Mutating a nanobody against a DUF2849 protein

The target is a DUF2849 domain-containing protein from Hyphomicrobiales, possibly just one domain of it: MKVITANRLLDGEAVWLGANVTWVERLAFAEVYEGKEAVADALTVARQAEADQKIVGAYDMDVTVEDGVIAAKRLRERIRAAGPTTHPQLGKQSGLASA

The starting nanobody, numbered sequentially along its chain: QVQLVESGGGSAQPGGSLRLSCAVSGSFENIEVIGWFRQAPGKQRELVARISIKYGKANYADSVKGRFTISRDNGWNTVYLQSNSLKPEDSAVYYCNVVKYYPEIRQVEFYWGQGTQVTVSS

In silico complex, binder last:
Amino acid sequence: MKVITANRLLDGEAVWLGANVTWVERLAFAEVYEGKEAVADALTVARQAEADQKIVGAYDMDVTVEDGVIAAKRLRERIRAAGPTTHPQLGKQSGLASA
Amino acid sequence: QVQLVESGGGSAQPGGSLRLSCAVSGSFENIEVIGWFRQAPGKQRELVARISIKYGKANYADSVKGRFTISRDNGWNTVYLQSNSLKPEDSAVYYCNVVKYYPEIRQVEFYWGQGTQVTVSS
């Protein structure tokens, strides 16, 4: 099972492809895809969003779904989805793209 | 990394034209889009026009569609904003912008020029 993720071009924030071609800020709201064709179609949607300058760096990532809860399989993706910034002053996800 | 130098700003009459230029130098690695933002006094910085290197597509703010055209030379060393049918509300500092994306760290970086003033008299 996979979800599609990217960075939002406006502010650099991590986002995931949700229903109705939306880009959501939480992995929990992502659309889950199964099978090669569903993932390929979703990546085509994401590439159009890149061309439209909504997002950048789209890729599919592995997830598990347990009782409707979406979890990233790999540690790097879990850290990214958890959203804590290493920004010293706040300990919040500020998005380095705010400049 | 990347250096951006704007030119071509100045004064114009309503209905007039200005051609803004952004000289782009330094590292072109990881550039996704190059474009123009503007900021009028007391207002938030807003997108004017942006062109994707990978896709070659230009996007425009609704307020400038049909009046402004973004273009570039073949080497991306200069990006232009042809600003036609100018209005007093187009008065602002215009900034060249580069957005880079680093896939290894999933990070977006923004680079800005120092700006060029455009003033359209009423």

Every structure and binding outcome here is a computational prediction, and none has been measured.

Problem: What do p.Ala58Thr in CDR2 and p.Tyr101Arg in CDR3 do to the starting design?

Solution: They are predicted to diminish binding greatly, leaving no reliable pose. Binder Ala58 only grazes target Gln53, whereas Tyr101 rests against target Asn7, Val56 and Gly57. Losing that ring is the likelier cause, though the pair cannot separate the effects.

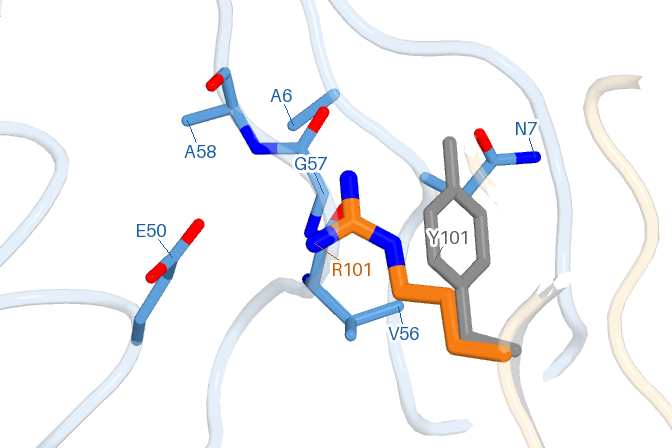
The p.Tyr101Arg site overlaid on the earlier pose, with the old side chain gray, the new one orange and target residues, including Asn7, Val56 and Gly57, blue. Here and below, any dashes link polar atoms that lie close in one sampled model; the text follows the consensus of the predictions, so the two can differ.

Problem: How does p.Tyr101Ile fare alone?

Solution: It is a far poorer predicted binder, with no dependable pose. Isoleucine is hydrophobic but branched, and probably cannot cover target Asn7, Val56 and Gly57 as a flat ring does.

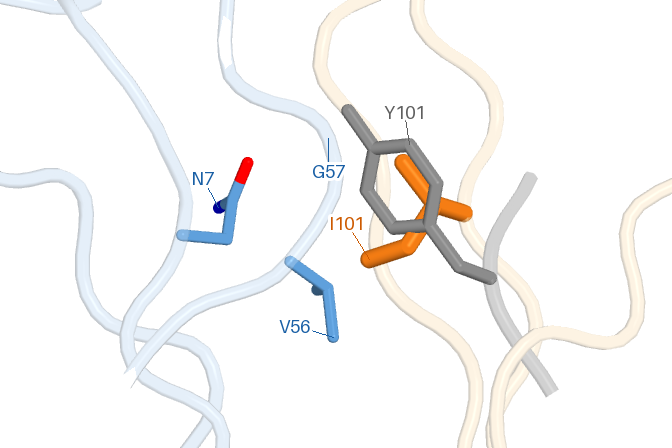
The p.Tyr101Ile site with target Asn7, Val56 and Gly57.

Problem: What follows from p.Arg50Lys and p.Ile51Asn in CDR2?

Solution: Predicted binding diminishes. Binder Arg50 lies against target Leu9 and hydrogen-bonds to Gln53. Lys50 still bonds to that glutamine's backbone but loses Leu9, while position 51 stays peripheral. Arginine's broader tip may fit better, although neither mutation is isolated.

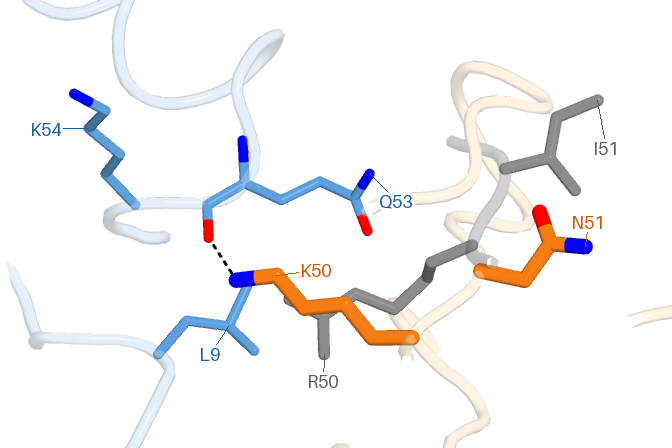
The p.Arg50Lys and p.Ile51Asn sites with target Leu9 and Gln53.

Problem: How about p.Val33Met in CDR1 with p.Tyr101Trp?

Solution: This mutant is a poorer predicted binder. Both new residues keep their predecessors' partners: target Leu9 and Gln53 for Met33, and Asn7, Val56 and Gly57 for Trp101. However, the pose moves, and binder Arg106 loses its hydrogen bond to target Tyr59 while forming others. Extra bulk at either site may be responsible.

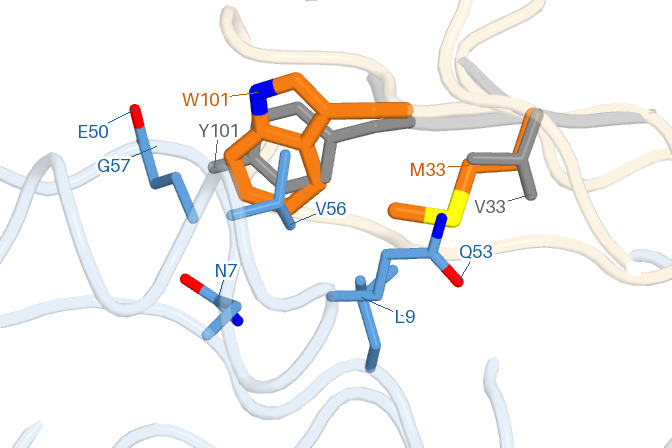
The p.Val33Met and p.Tyr101Trp sites with target Asn7, Leu9, Gln53 and Val56, the old binder overlaid on the new pose.

Problem: What happens with p.Lys57Tyr in CDR2 and p.Arg106Tyr in CDR3?

Solution: The pair is predicted to diminish binding. Binder Tyr57 gives up lysine's salt bridge to target Asp52. Tyr106 leans on target Tyr59 and Arg76, but lacks arginine's hydrogen bond to Tyr59 and salt bridge to Glu77. The pose also shifts, and either mutation could be at fault.

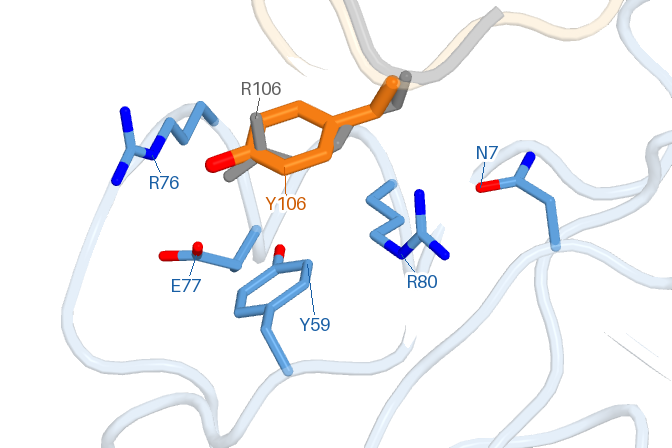
The p.Arg106Tyr site with target Tyr59, Arg76, Glu77 and Arg80.

Problem: What does p.Tyr101Gly do?

Solution: Predicted binding diminishes sharply, and no trustworthy pose emerges. Glycine offers no side chain to target Asn7, Val56 and Gly57, which again suggests that the ring anchors this loop.

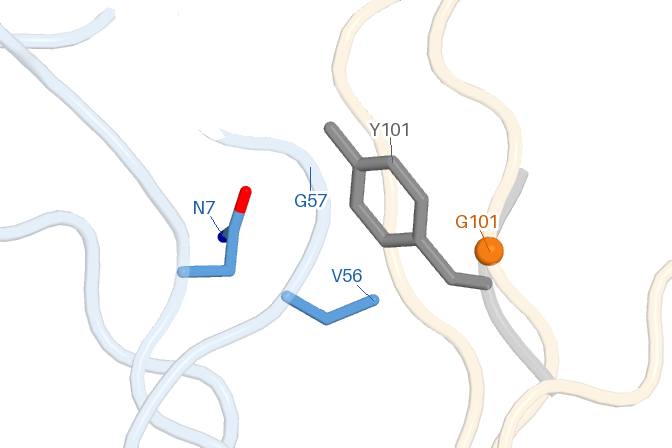
The p.Tyr101Gly site with target Asn7, Val56 and Gly57.

Problem: What is the effect of p.Arg106His?

Solution: Predicted binding is about unchanged, so the starting design remains the running best. Histidine preserves the hydrogen bonds to target Asn7 and Tyr59 and the packing against Tyr59 and Arg80. It loses the salt bridge to target Glu77 but also removes a positive charge near Arg76 and Arg80, and these effects may cancel.

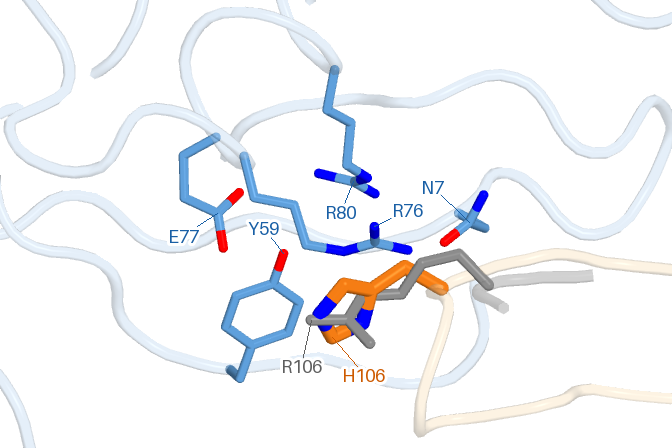
The p.Arg106His site with target Tyr59, Arg76, Glu77 and Arg80.

Problem: What comes of p.Ile51Leu with p.Val99Pro in CDR3?

Solution: Predicted binding holds about level, and neither is kept. Binder Leu51 stays at the margin, and Pro99 meets target Leu9 as valine does. Both swaps preserve nonpolar character, which may explain the tolerance.

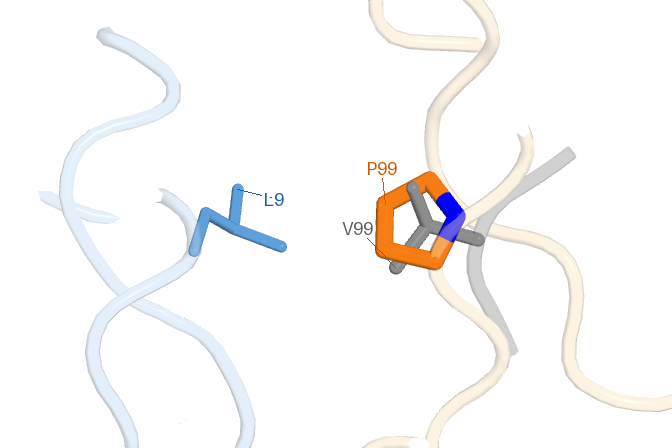
The p.Val99Pro site with target Leu9.

Problem: How do p.Lys54Arg in CDR2 and p.Phe110Tyr in CDR3 fare?

Solution: They are predicted to boost binding, and this mutant becomes the running best. Binder Phe110 sits against target Leu10, Asp11 and Ala97. Tyrosine leaves Ala97, but its hydroxyl adds hydrogen bonds to the target backbone from Leu9 through Gly12. Binder Arg54 makes no lasting contact, so the hydroxyl is the plausible, though unisolated, explanation.

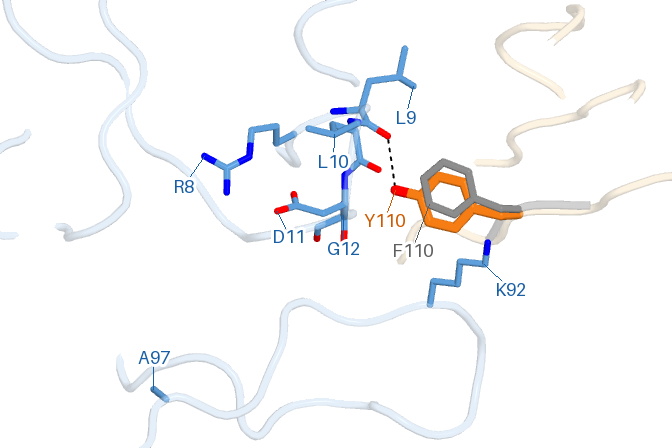
The p.Phe110Tyr site with target Leu9, Leu10, Asp11 and Gly12.

Problem: What do p.Arg50Val and p.Asn59Asp do in CDR2?

Solution: The result is a much poorer predicted binder without a credible pose. Valine cannot reproduce binder Arg50's side-chain hydrogen bonding to target Gln53, and aspartate brings negative charge near target Asp52. Either could be costly.

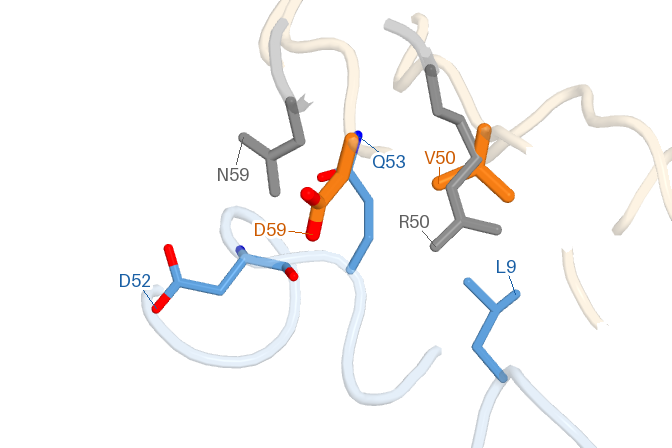
The p.Arg50Val and p.Asn59Asp sites with target Leu9, Asp52 and Gln53.

Problem: What about p.Pro103Phe in CDR3?

Solution: This mutation is predicted to boost binding and joins the running best. Proline has no stable partner, whereas phenylalanine reaches target Tyr59, and binder Tyr101 gains a hydrogen bond to target Asn7. The new aromatic packing probably helps, and removing proline may also let the loop settle.

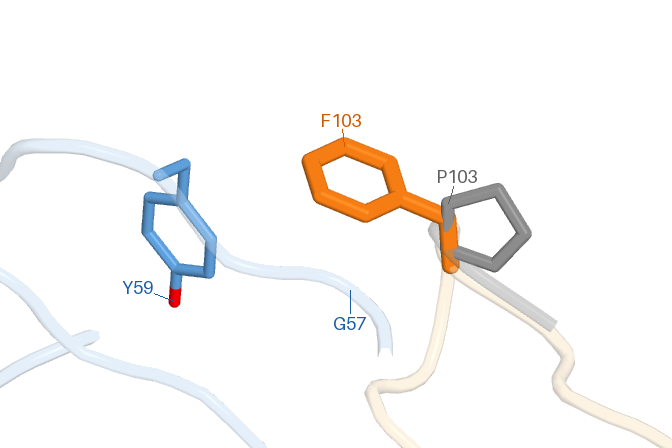
The p.Pro103Phe site with target Gly57 and Tyr59.

Problem: How does p.Asn59Gln combine with p.Arg106Tyr?

Solution: Predicted binding diminishes greatly. Binder Gln59 engages target Asp52 and Gln53, which asparagine only brushes in the running best. Tyr106 hydrogen-bonds to target Glu77 but loses arginine's bond to Tyr59, and the pose shifts. These contacts do not explain so large a drop.

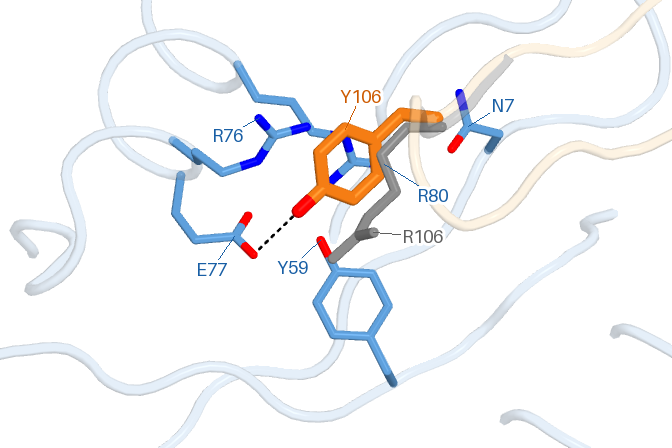
The p.Arg106Tyr site with target Tyr59, Arg76, Glu77 and Arg80, the old binder overlaid on the new pose.

Problem: What does reversing a charge with p.Arg106Glu do?

Solution: It makes a poorer predicted binder. Glutamate forms a salt bridge with target Arg80, but loses the one with Glu77 and stops packing against Tyr59. Since histidine is tolerated without a salt bridge, the lost packing or repulsion from Glu77 seems the likelier cost.

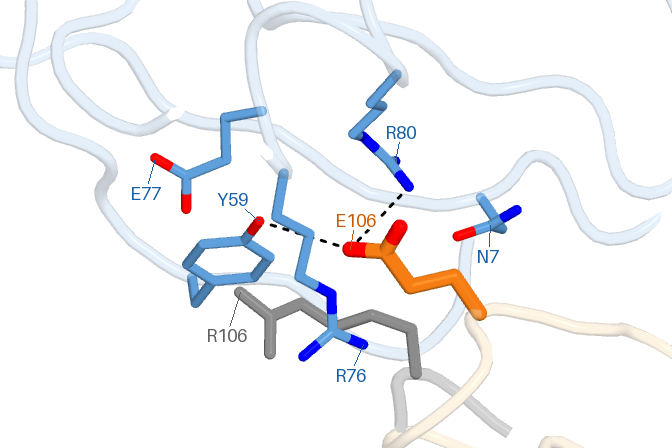
The p.Arg106Glu site with target Tyr59, Arg76, Glu77 and Arg80.

Problem: What follows from p.Lys57Tyr with p.Tyr110Asn?

Solution: Together they are predicted to diminish binding severely. Binder Tyr57 touches target Ala51 but forfeits the Asp52 salt bridge. Asn110, probably too short, loses tyrosine's hold on the target's Leu9 to Gly12 stretch, and the pose moves. Both losses may contribute.

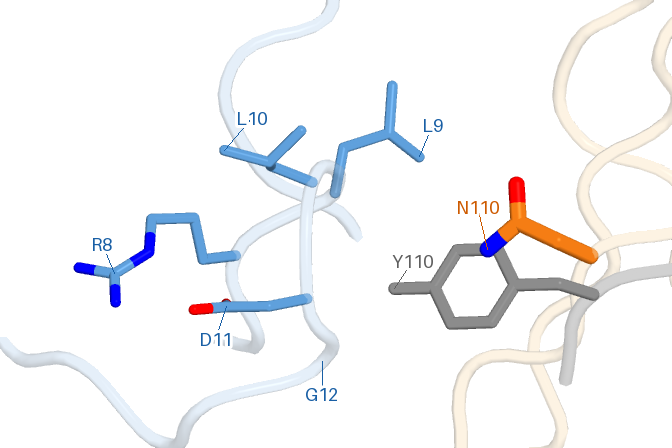
The p.Tyr110Asn site with target Leu9, Leu10, Asp11 and Gly12.

Problem: How does p.Ile105Gly in CDR3 fare?

Solution: It makes little difference to predicted binding and is not kept. Neither residue contacts the target consistently, so this side chain appears dispensable at the interface.

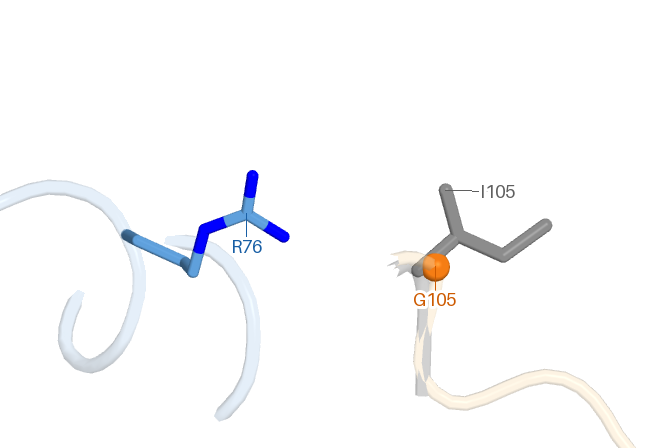
The p.Ile105Gly site with target Arg76.

Problem: What happens when p.Val33Leu accompanies p.Arg106Tyr?

Solution: This mutant is a better predicted binder and becomes the running best. Binder Leu33 keeps valine's contacts with target Leu9 and Gln53. Tyr106 gives up the Glu77 salt bridge, but hydrogen-bonds to target Tyr59 and Arg76 and lies against both and Arg80, without arginine's repulsion. The backbone of binder Phe103 also bonds to target Arg76. Because both earlier Tyr106 mutants shift the pose and lack the Tyr59 bond, any benefit seems to depend on context, and neither mutation earns sole credit.

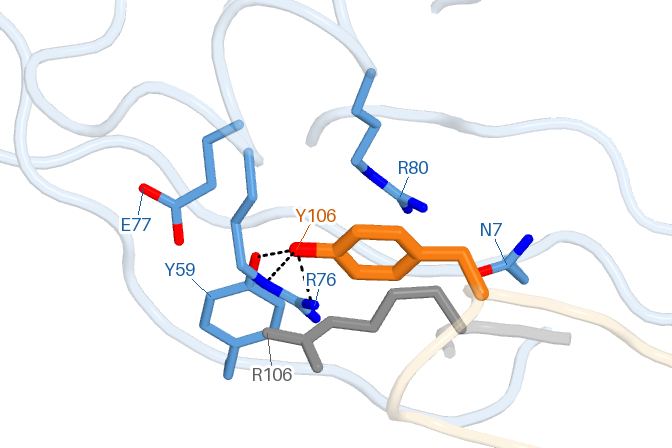
The p.Arg106Tyr site with target Tyr59, Arg76, Glu77 and Arg80.

Problem: What does p.Ala58Ser do?

Solution: Predicted binding is essentially the same, and the running best stands. Like alanine, serine only skims target Gln53, so its hydroxyl apparently adds little.

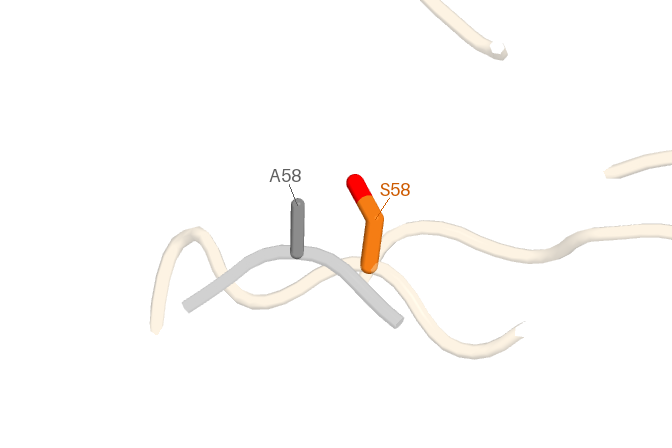
The p.Ala58Ser site, with no target residue near enough to draw.

The best design carries p.Val33Leu, p.Lys54Arg, p.Pro103Phe, p.Arg106Tyr and p.Phe110Tyr. It is a far better predicted binder than the start, with a confidently modelled interface.

Its sequence is: QVQLVESGGGSAQPGGSLRLSCAVSGSFENIELIGWFRQAPGKQRELVARISIRYGKANYADSVKGRFTISRDNGWNTVYLQSNSLKPEDSAVYYCNVVKYYFEIYQVEYYWGQGTQVTVSS

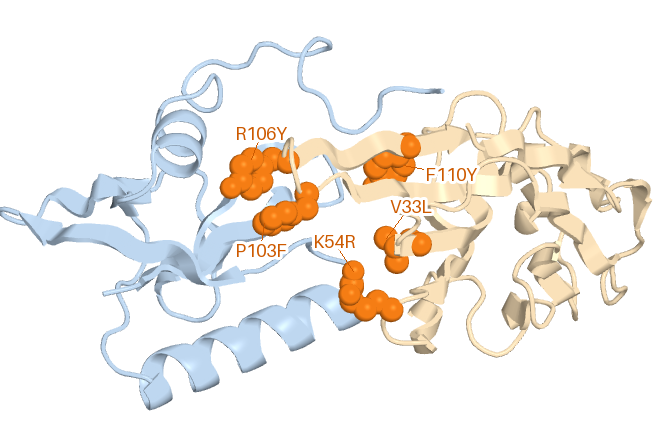
The final complex, with the target pale blue, the binder pale orange and the changed side chains as orange spheres.

For this target, the predictions favor an aromatic CDR3. Binder Tyr101 covers target Asn7, Val56 and Gly57, and Phe103 packs against target Tyr59. Binder position 106 suits a side chain that both packs against and hydrogen-bonds to that tyrosine, as arginine, histidine and, in the right context, tyrosine do. Binder Tyr110 reaches the target backbone, though only its bond to Leu9 persists in the final model.

In the other loops, the predictions favor valine or leucine at binder position 33, against target Leu9 and Gln53. They also favor keeping binder Arg50 and Asn59 around target Gln53, and Lys57 opposite target Asp52, although this evidence comes from paired mutations. They disfavor removing the ring at binder position 101, placing glutamate at 106 and, less certainly, shortening 110.